Interviewer: The site is a mostly helical surface crowded with glutamates, with arginines and a few nonpolar side chains among them. How does an antibody cover it without burying charges that are left with no partner? The target is a bacterial transcription regulator PadR N-terminal domain-containing protein, and the binder is an antibody Fv.

The target sequence is MVNKISSDLLRGHTDTIILKLLQSGDKYGYEISKLIHANSGGEYELKEATMYSSLKRLEHDGNITSYWGDETQGGRRKYYKVTARGRETYELNKENWESAKRILDHLL

The starting design is VH: EVQLVQSGAEVKKPGSSVKVSCKASGGTIGDYYVSWVRQAPGQGLEWMGGIWATYGEINYAQKFQGRVTITADESTSTAYMELSSLRSEDTAVYYCARGLGFSPFALDSWGQGTLVTVSS VL: NFMLTQPHSVSESPGKTVTISCTRSSGSIGNYGVYWYQQRPGSAPTTVIYRNNKRPSGVPDRFSGSIDSSSNSASLTISGLKTEDEADYYCQSLPDSVPSAVFGGGTKLTVL

Computed backbone of the complex, before any changes:
Amino acid sequence: MVNKISSDLLRGHTDTIILKLLQSGDKYGYEISKLIHANSGGEYELKEATMYSSLKRLEHDGNITSYWGDETQGGRRKYYKVTARGRETYELNKENWESAKRILDHLL
Amino acid sequence: EVQLVQSGAEVKKPGSSVKVSCKASGGTIGDYYVSWVRQAPGQGLEWMGGIWATYGEINYAQKFQGRVTITADESTSTAYMELSSLRSEDTAVYYCARGLGFSPFALDSWGQGTLVTVSS
Amino acid sequence: NFMLTQPHSVSESPGKTVTISCTRSSGSIGNYGVYWYQQRPGSAPTTVIYRNNKRPSGVPDRFSGSIDSSSNSASLTISGLKTEDEADYYCQSLPDSVPSAVFGGGTKLTVL
């Protein structure tokens, strides 16, 4: 694992990152993990346990749903899909992060 | 500019059902989250449920679960709300409203409303 | 579940500023977004604020929204009041774990 940034610094944003990825279409867990690694320029790898904990929380809170897709080798994939509520949550969380970023830029 | 045009007023007996239509002009109904909101005479707004047809998402407020059915026909750009087992307290104006694409619960276009009167 | 409580009525003179409160009974108001709707007599509602403090296109900047986490409330503020602002105003927010919406009871604004 090659993480150039502390996972603790990003921990509070896992839900929002996953919601962003799902804006472009339904995805299964491995696909989400691959995209996070690629989109971070290889600087961040989200651990599987953290990802599935976030997915479980997001589904419990009504921000995503899940369904079983078509069979592939080794069984069916579980796909995740953003809800209308999840799109609102993403936008709110992104706005809150932009505010936090501005505040930190002034304090640091 | 999207306009939402609803079906006309209805008078219903208790125990029957009503189906209100909501036709979008200038766009497709399935591209947006469409909410159904009612307002009893002299009262406030009450969210009943909604549909985002392109994403296959349908939601119902818990109060109406089991009595309300929300559907859409993308070929006619029309959403429907059916409320069954009508009671006198269901007398209200029923609105459809469309959310923004980036904010589905920001209801930025509303239909004109459909008065449903339930009387014995 | 939760309730959104608004004052029944408020009034103020043209040109002045009014604030309409919306207090959430449970769950943090800042976690779910707050939406504000205006309903003039005989008309369907229209959106004036979404996601706490954003204005849809065409809504004048004299309408603003804010959140106060310490009182668990949202506020709609209308400055430079005009007689056309006389309407009912409803706040809305989302429940914790279900994809649905809840409206406040509404506030009648009178512009004297």

Designer: The structures and binding effects are all model predictions, so experiments might show something different. Numbering runs sequentially along each chain, with no antibody scheme.

At the start, heavy-chain Y33, W52, E57, P104 and F105 surround target A84. Target E88 takes hydrogen bonds from heavy-chain S103, the backbone of heavy-chain F105 and light-chain Y35. Light-chain R51 forms salt bridges with target E88 and E95, while CDR-L3 lies along target R85 and D61.

Interviewer: What does heavy-chain A106→N do in CDR-H3?

Designer: It comes out far behind the starting design in the prediction. Alanine only grazes target E88, and with asparagine the antibody cannot be placed reliably. There may be too little room for a larger, polar group. Alanine stays.

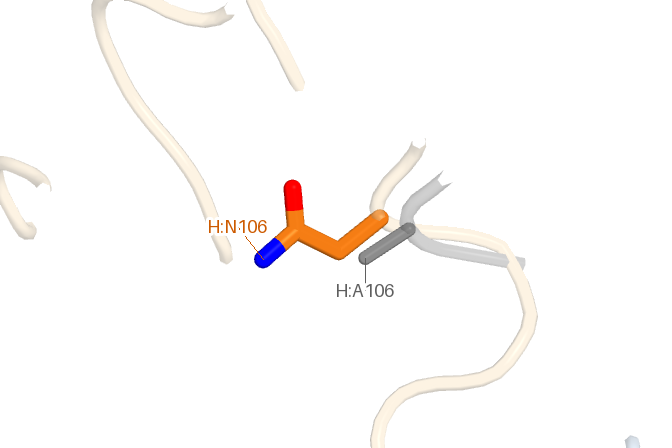
Heavy-chain A106→N is shown with the old side chain gray and the new one orange; target residues, blue in these close-ups, are too distant to appear. Here and below, any dashes link polar atoms that lie close in one sampled model; the text counts only contacts that most of the models share.

Interviewer: And heavy-chain F102→N, in the same loop?

Designer: That mutation is predicted to be beneficial, and the candidate becomes the current lead. Phenylalanine hardly reaches target E91, whereas asparagine rests against it. A small amide plausibly suits a carboxylate neighbor better than a hydrophobic ring does. Elsewhere, heavy-chain F105 gains contact with target R85, light-chain R51 settles against target E95, and light-chain K54 forms a salt bridge with that glutamate.

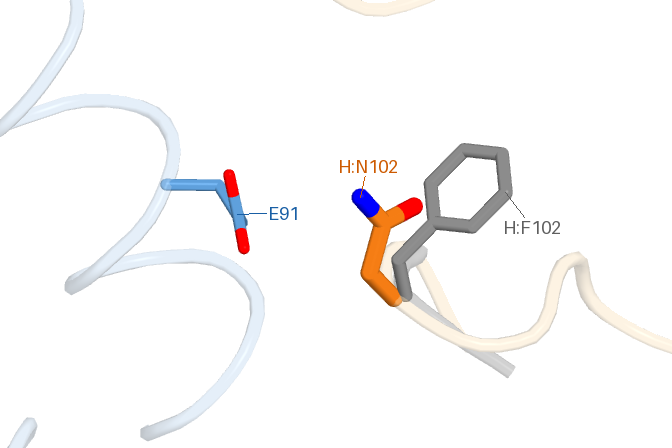
Heavy-chain F102→N is shown beside target E91.

Interviewer: How does light-chain Y35→R fare in CDR-L1?

Designer: It falls far behind the current lead in the prediction. Tyrosine's hydrogen bond to target E88 becomes a salt bridge, and light-chain Y32 gains contact with target R85. Those changes don't explain the loss, though a flexible, charged side chain may fit poorly where the ring sits.

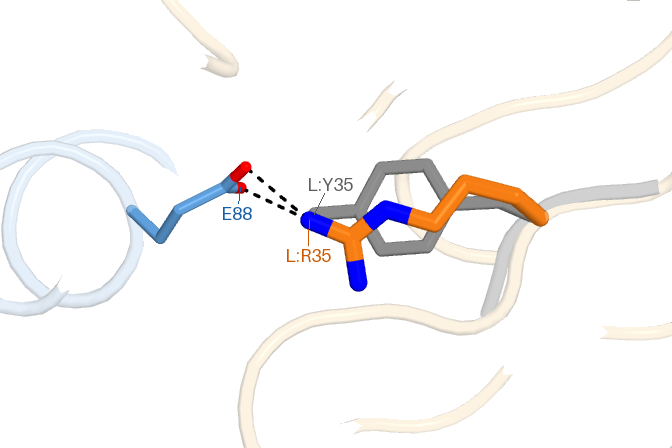
Light-chain Y35→R appears with target E88.

Interviewer: What about light-chain R51→N in CDR-L2, together with light-chain V98→Y in CDR-L3?

Designer: The pair is predicted to be deleterious, so neither is kept. Arginine lies against target E91 and E95 and forms a salt bridge with the latter, while asparagine merely skims target E88 and E91. Heavy-chain S103 also loses its hydrogen bond to target E88. Tyrosine, like valine, only brushes target D61 and R85. The lost arginine contacts are a plausible cause, but this candidate cannot separate the mutations.

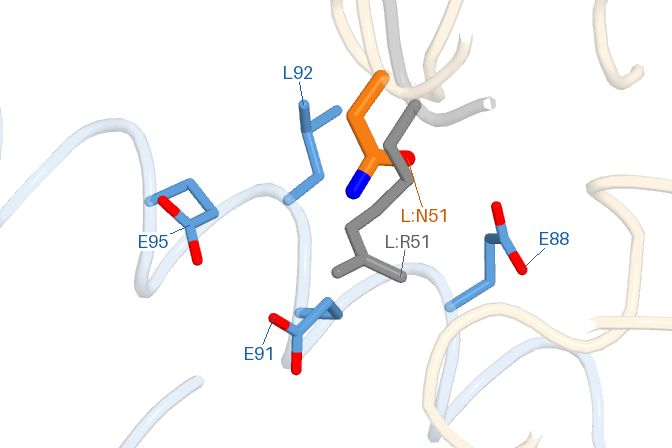
Light-chain R51→N is drawn with target E88, E91, L92 and E95.

Interviewer: What happens with heavy-chain W52→I in CDR-H2?

Designer: The prediction puts it far behind. Tryptophan lies across target A84 and R87, and with isoleucine no dependable binding arrangement emerges. A broad indole can cover both a methyl group and part of an arginine, which a shorter, branched side chain probably cannot.

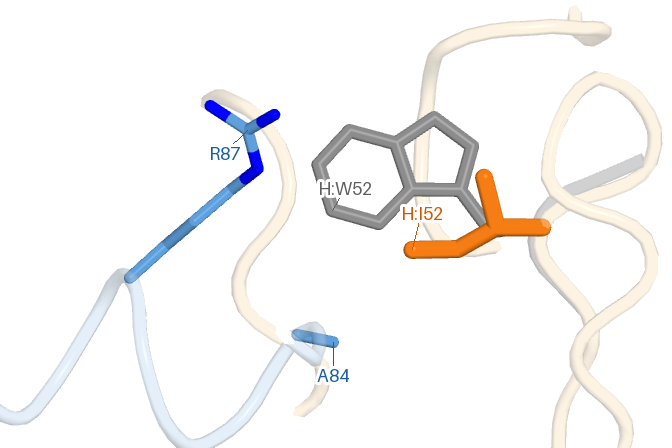
Heavy-chain W52→I is overlaid on the earlier design's pose, with target A84 and R87.

Interviewer: And light-chain R51→H?

Designer: It is predicted to be neutral, and the current lead keeps arginine. Histidine gives up the salt bridge but hydrogen-bonds to target E88 and E95 and sits against target E91, L92 and E95. Light-chain Y32 and Y35 gain packing against target R85 and E88, respectively. In exchange, heavy-chain S103 loses its bond to target E88, heavy-chain F105 its contact with target R85, and light-chain K54 its salt bridge to target E95. The gains and losses appear to cancel.

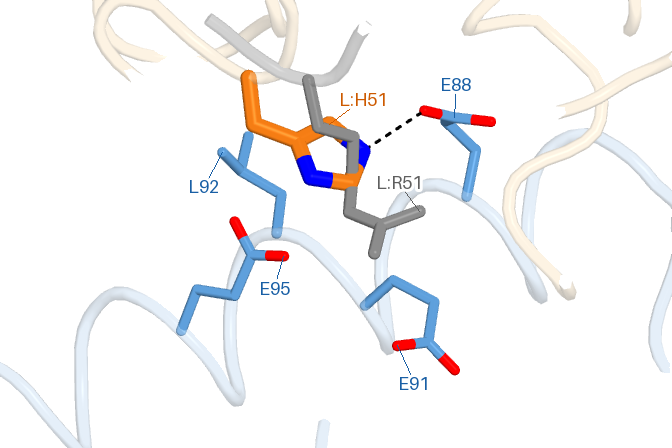
Light-chain R51→H is shown among target E88, E91, L92 and E95.

Interviewer: Where does light-chain G33→V, in CDR-L1, land?

Designer: Behind the current lead in the prediction. Glycine scarcely meets target L92, while valine presses against target E88 and L92. However, heavy-chain F105 loses contact with target R85, and light-chain K54 no longer rests against target E95. The added bulk may nudge the partners out of alignment.

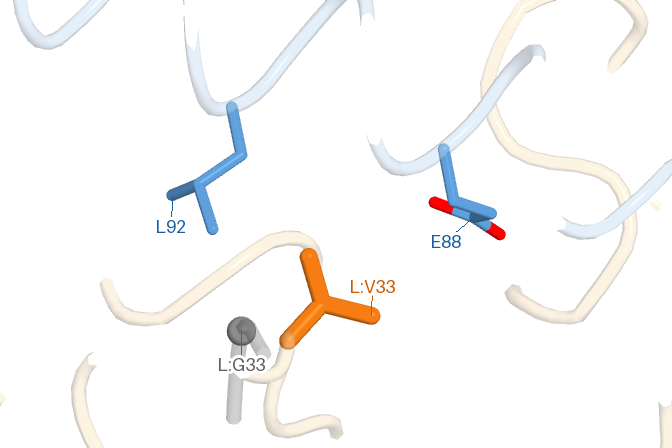
Light-chain G33→V appears beside target E88 and L92.

Interviewer: What does heavy-chain F105→K do in CDR-H3?

Designer: It is predicted to be strongly deleterious. Phenylalanine nestles against target A84, R85 and E88 while its backbone hydrogen-bonds to that glutamate. The lysine candidate has no trustworthy placement. Burying a positive charge near target R85 could cost more than any attraction to target E88 repays.

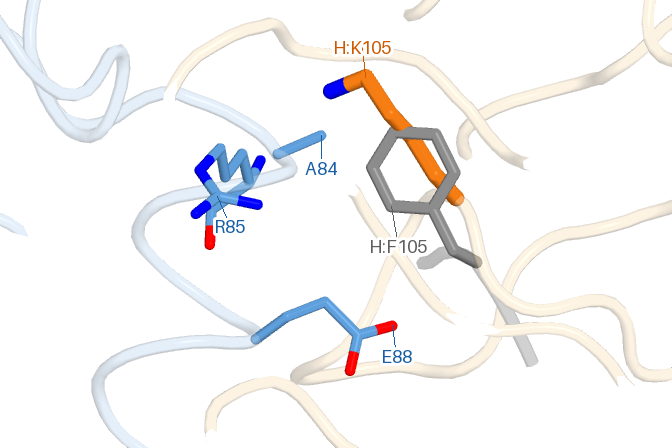
Heavy-chain F105→K is laid onto the earlier design's pose, with target A84, R85 and E88.

Interviewer: And nearby, heavy-chain S103→R?

Designer: That candidate comes out far behind in the prediction. Serine's hydrogen bond to target E88 disappears. Arginine leans on target E91 instead, and heavy-chain N102 loses its own contact there. Light-chain Y32 and the backbone of light-chain V98 gain contacts with target R85, apparently without making up for a short, well-placed hydroxyl.

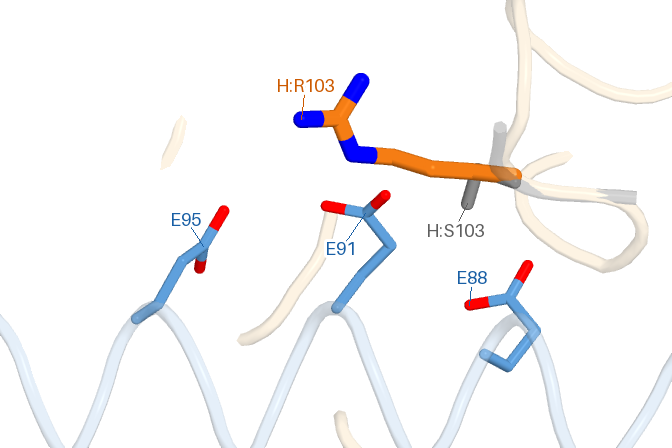
Heavy-chain S103→R is drawn with target E88, E91 and E95.

Interviewer: How about light-chain R51→K?

Designer: It is strongly deleterious in the prediction. Lysine keeps the salt bridge to target E95, and light-chain Y32 gains contact with target R85, but arginine's packing against target E91 and E95 is gone. Since histidine holds level, a flat group that both packs and hydrogen-bonds may matter more here than charge alone.

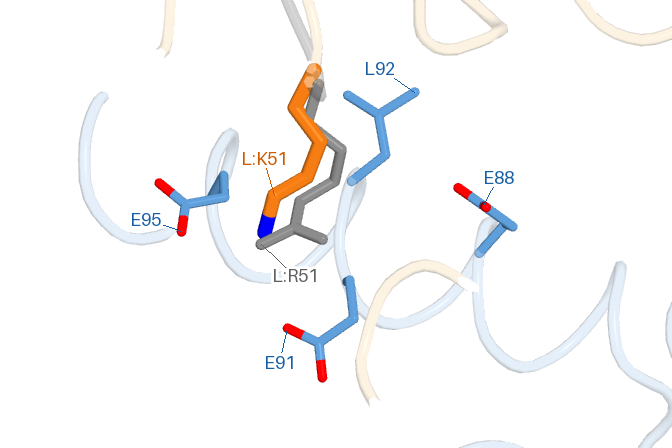
Light-chain R51→K is shown with target E88, E91, L92 and E95.

Interviewer: What comes of light-chain V98→G?

Designer: It comes out ahead in the prediction and joins heavy-chain N102 in the current lead. Valine makes only glancing contact with target D61 and R85. Glycine's backbone hydrogen-bonds to the backbone of target D61 and also to target R85. Glycine allows conformations that are difficult for branched valine, which probably lets the loop turn toward these partners.

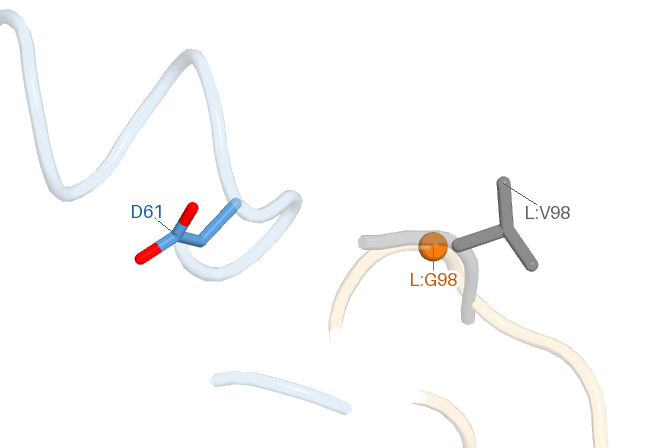
Light-chain V98→G appears next to target D61.

Interviewer: And light-chain L94→E, also in CDR-L3?

Designer: The prediction leaves it far behind the current lead. Leucine rests against target R85 and E88, and with glutamate the complex is too uncertain to interpret. Likely reasons are the loss of nonpolar packing and repulsion from target E88.

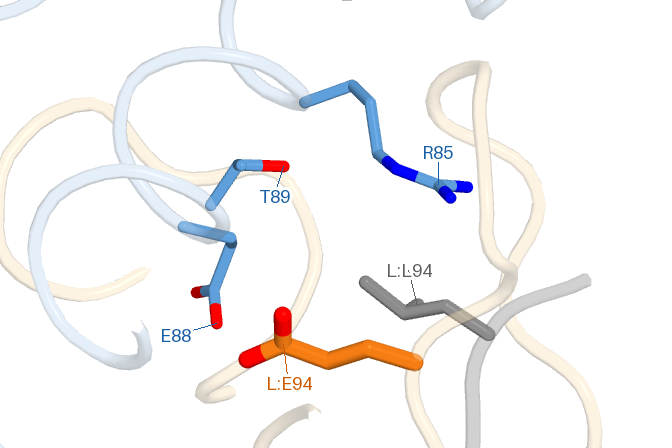
Light-chain L94→E is overlaid on the earlier design's pose, with target R85, E88 and T89.

Interviewer: What about heavy-chain F105→M combined with light-chain S100→G?

Designer: Together they are predicted to be beneficial, and both enter the current lead. Methionine keeps the backbone hydrogen bond and packing with target E88, though not the ring's contacts with target A84 and R85. Light-chain position 100, in CDR-L3, has no persistent target contact as either residue. The contacts don't account for the gain, and neither mutation can take the credit alone.

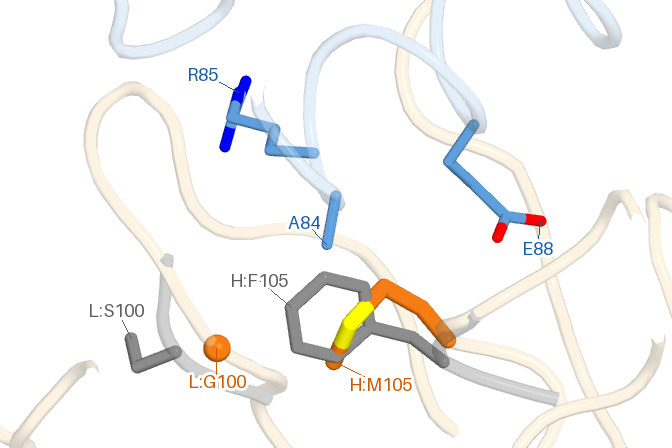
Heavy-chain F105→M and light-chain S100→G are shown with target A84, R85 and E88.

Interviewer: How does light-chain A101→L do?

Designer: It comes out level in the prediction and is not kept. Neither residue at this CDR-L3 position consistently reaches the target. Heavy-chain M105 picks up contacts with target A84 and R85, without a clear benefit.

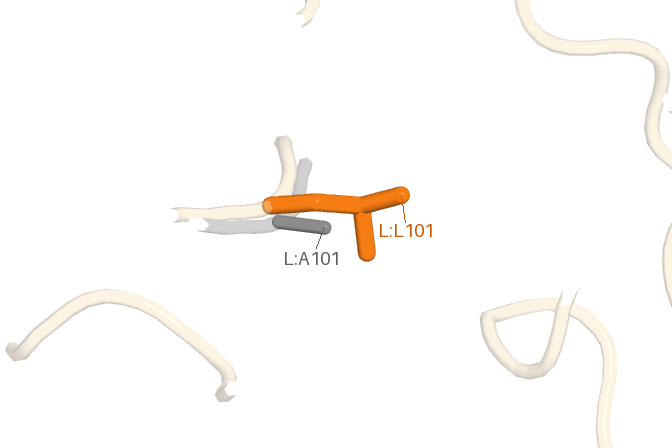
Light-chain A101→L is shown with no target residue near enough to draw.

Interviewer: And heavy-chain G101→T with heavy-chain D108→A?

Designer: That pair is predicted to be neutral, so the current lead stands. Both CDR-H3 positions lack lasting target contact before and after, which fits the outcome.

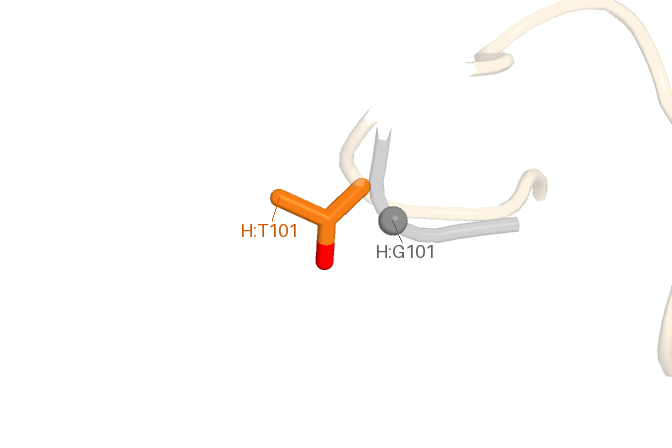
Heavy-chain G101→T appears with no target residue in drawing range.

Interviewer: What does heavy-chain D108→A do by itself?

Designer: It too is neutral in the prediction and is not adopted. Neither aspartate nor alanine engages the target steadily. This suggests that the paired mutations are not hiding opposite effects.

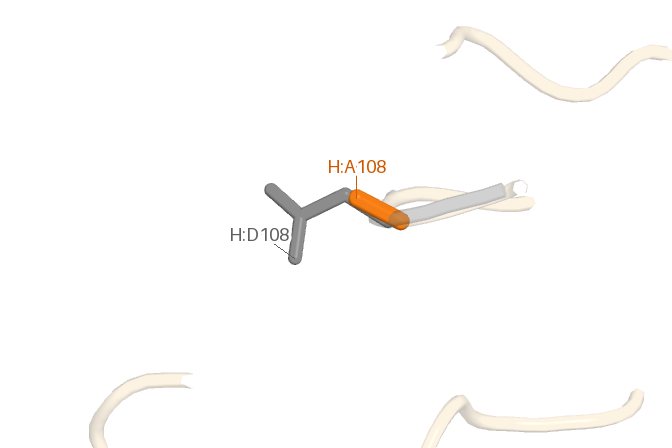
Heavy-chain D108→A is drawn with no target residue close by.

Interviewer: Which design is best overall?

Designer: The one carrying heavy-chain F102→N and F105→M with light-chain V98→G and S100→G. It comes out far ahead of the start in the prediction, with a confidently modelled interface. In that complex, heavy-chain N102 also hydrogen-bonds to target E91, and the backbone of light-chain G30 to target N96.

Its sequence is VH: EVQLVQSGAEVKKPGSSVKVSCKASGGTIGDYYVSWVRQAPGQGLEWMGGIWATYGEINYAQKFQGRVTITADESTSTAYMELSSLRSEDTAVYYCARGLGNSPMALDSWGQGTLVTVSS VL: NFMLTQPHSVSESPGKTVTISCTRSSGSIGNYGVYWYQQRPGSAPTTVIYRNNKRPSGVPDRFSGSIDSSSNSASLTISGLKTEDEADYYCQSLPDSGPGAVFGGGTKLTVL

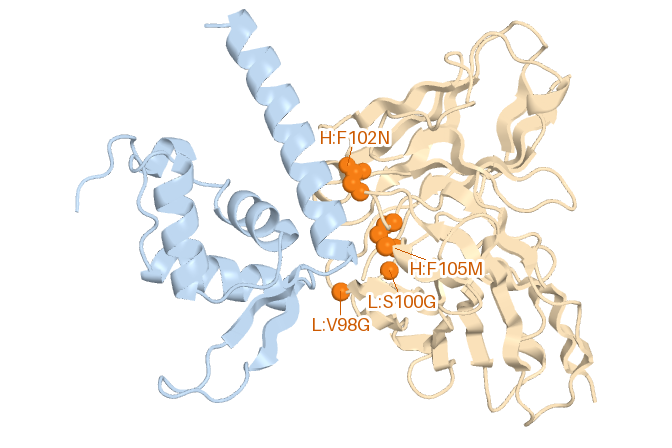
The whole final complex shows the target pale blue, the binder pale orange and the side chains that differ from the start as orange spheres.

Interviewer: So what does this target want from a binder?

Designer: The predictions favor a broad aromatic at heavy-chain 52 over target A84 and R87, with heavy-chain Y33, Y55, E57 and P104 around that patch. At target E88, they favor uncharged hydrogen-bond donors: heavy-chain S103, light-chain Y35 and the backbone of heavy-chain 105. Nonpolar side chains flank that glutamate, with leucine at light-chain 94 and methionine or phenylalanine at heavy-chain 105.

Along target E91 and E95, they favor a small amide at heavy-chain 102 and arginine or histidine at light-chain 51, with light-chain K54 nearby. Small residues do best at heavy-chain 106 and light-chain 33, and glycine at light-chain 98 lets the backbone bond to target D61 and R85.

They disfavor putting charges around target E88, even positive ones, and replacing light-chain R51 with lysine. On this acidic surface, predicted binding seems to depend more on shape and well-placed hydrogen bonds than on added opposite charge.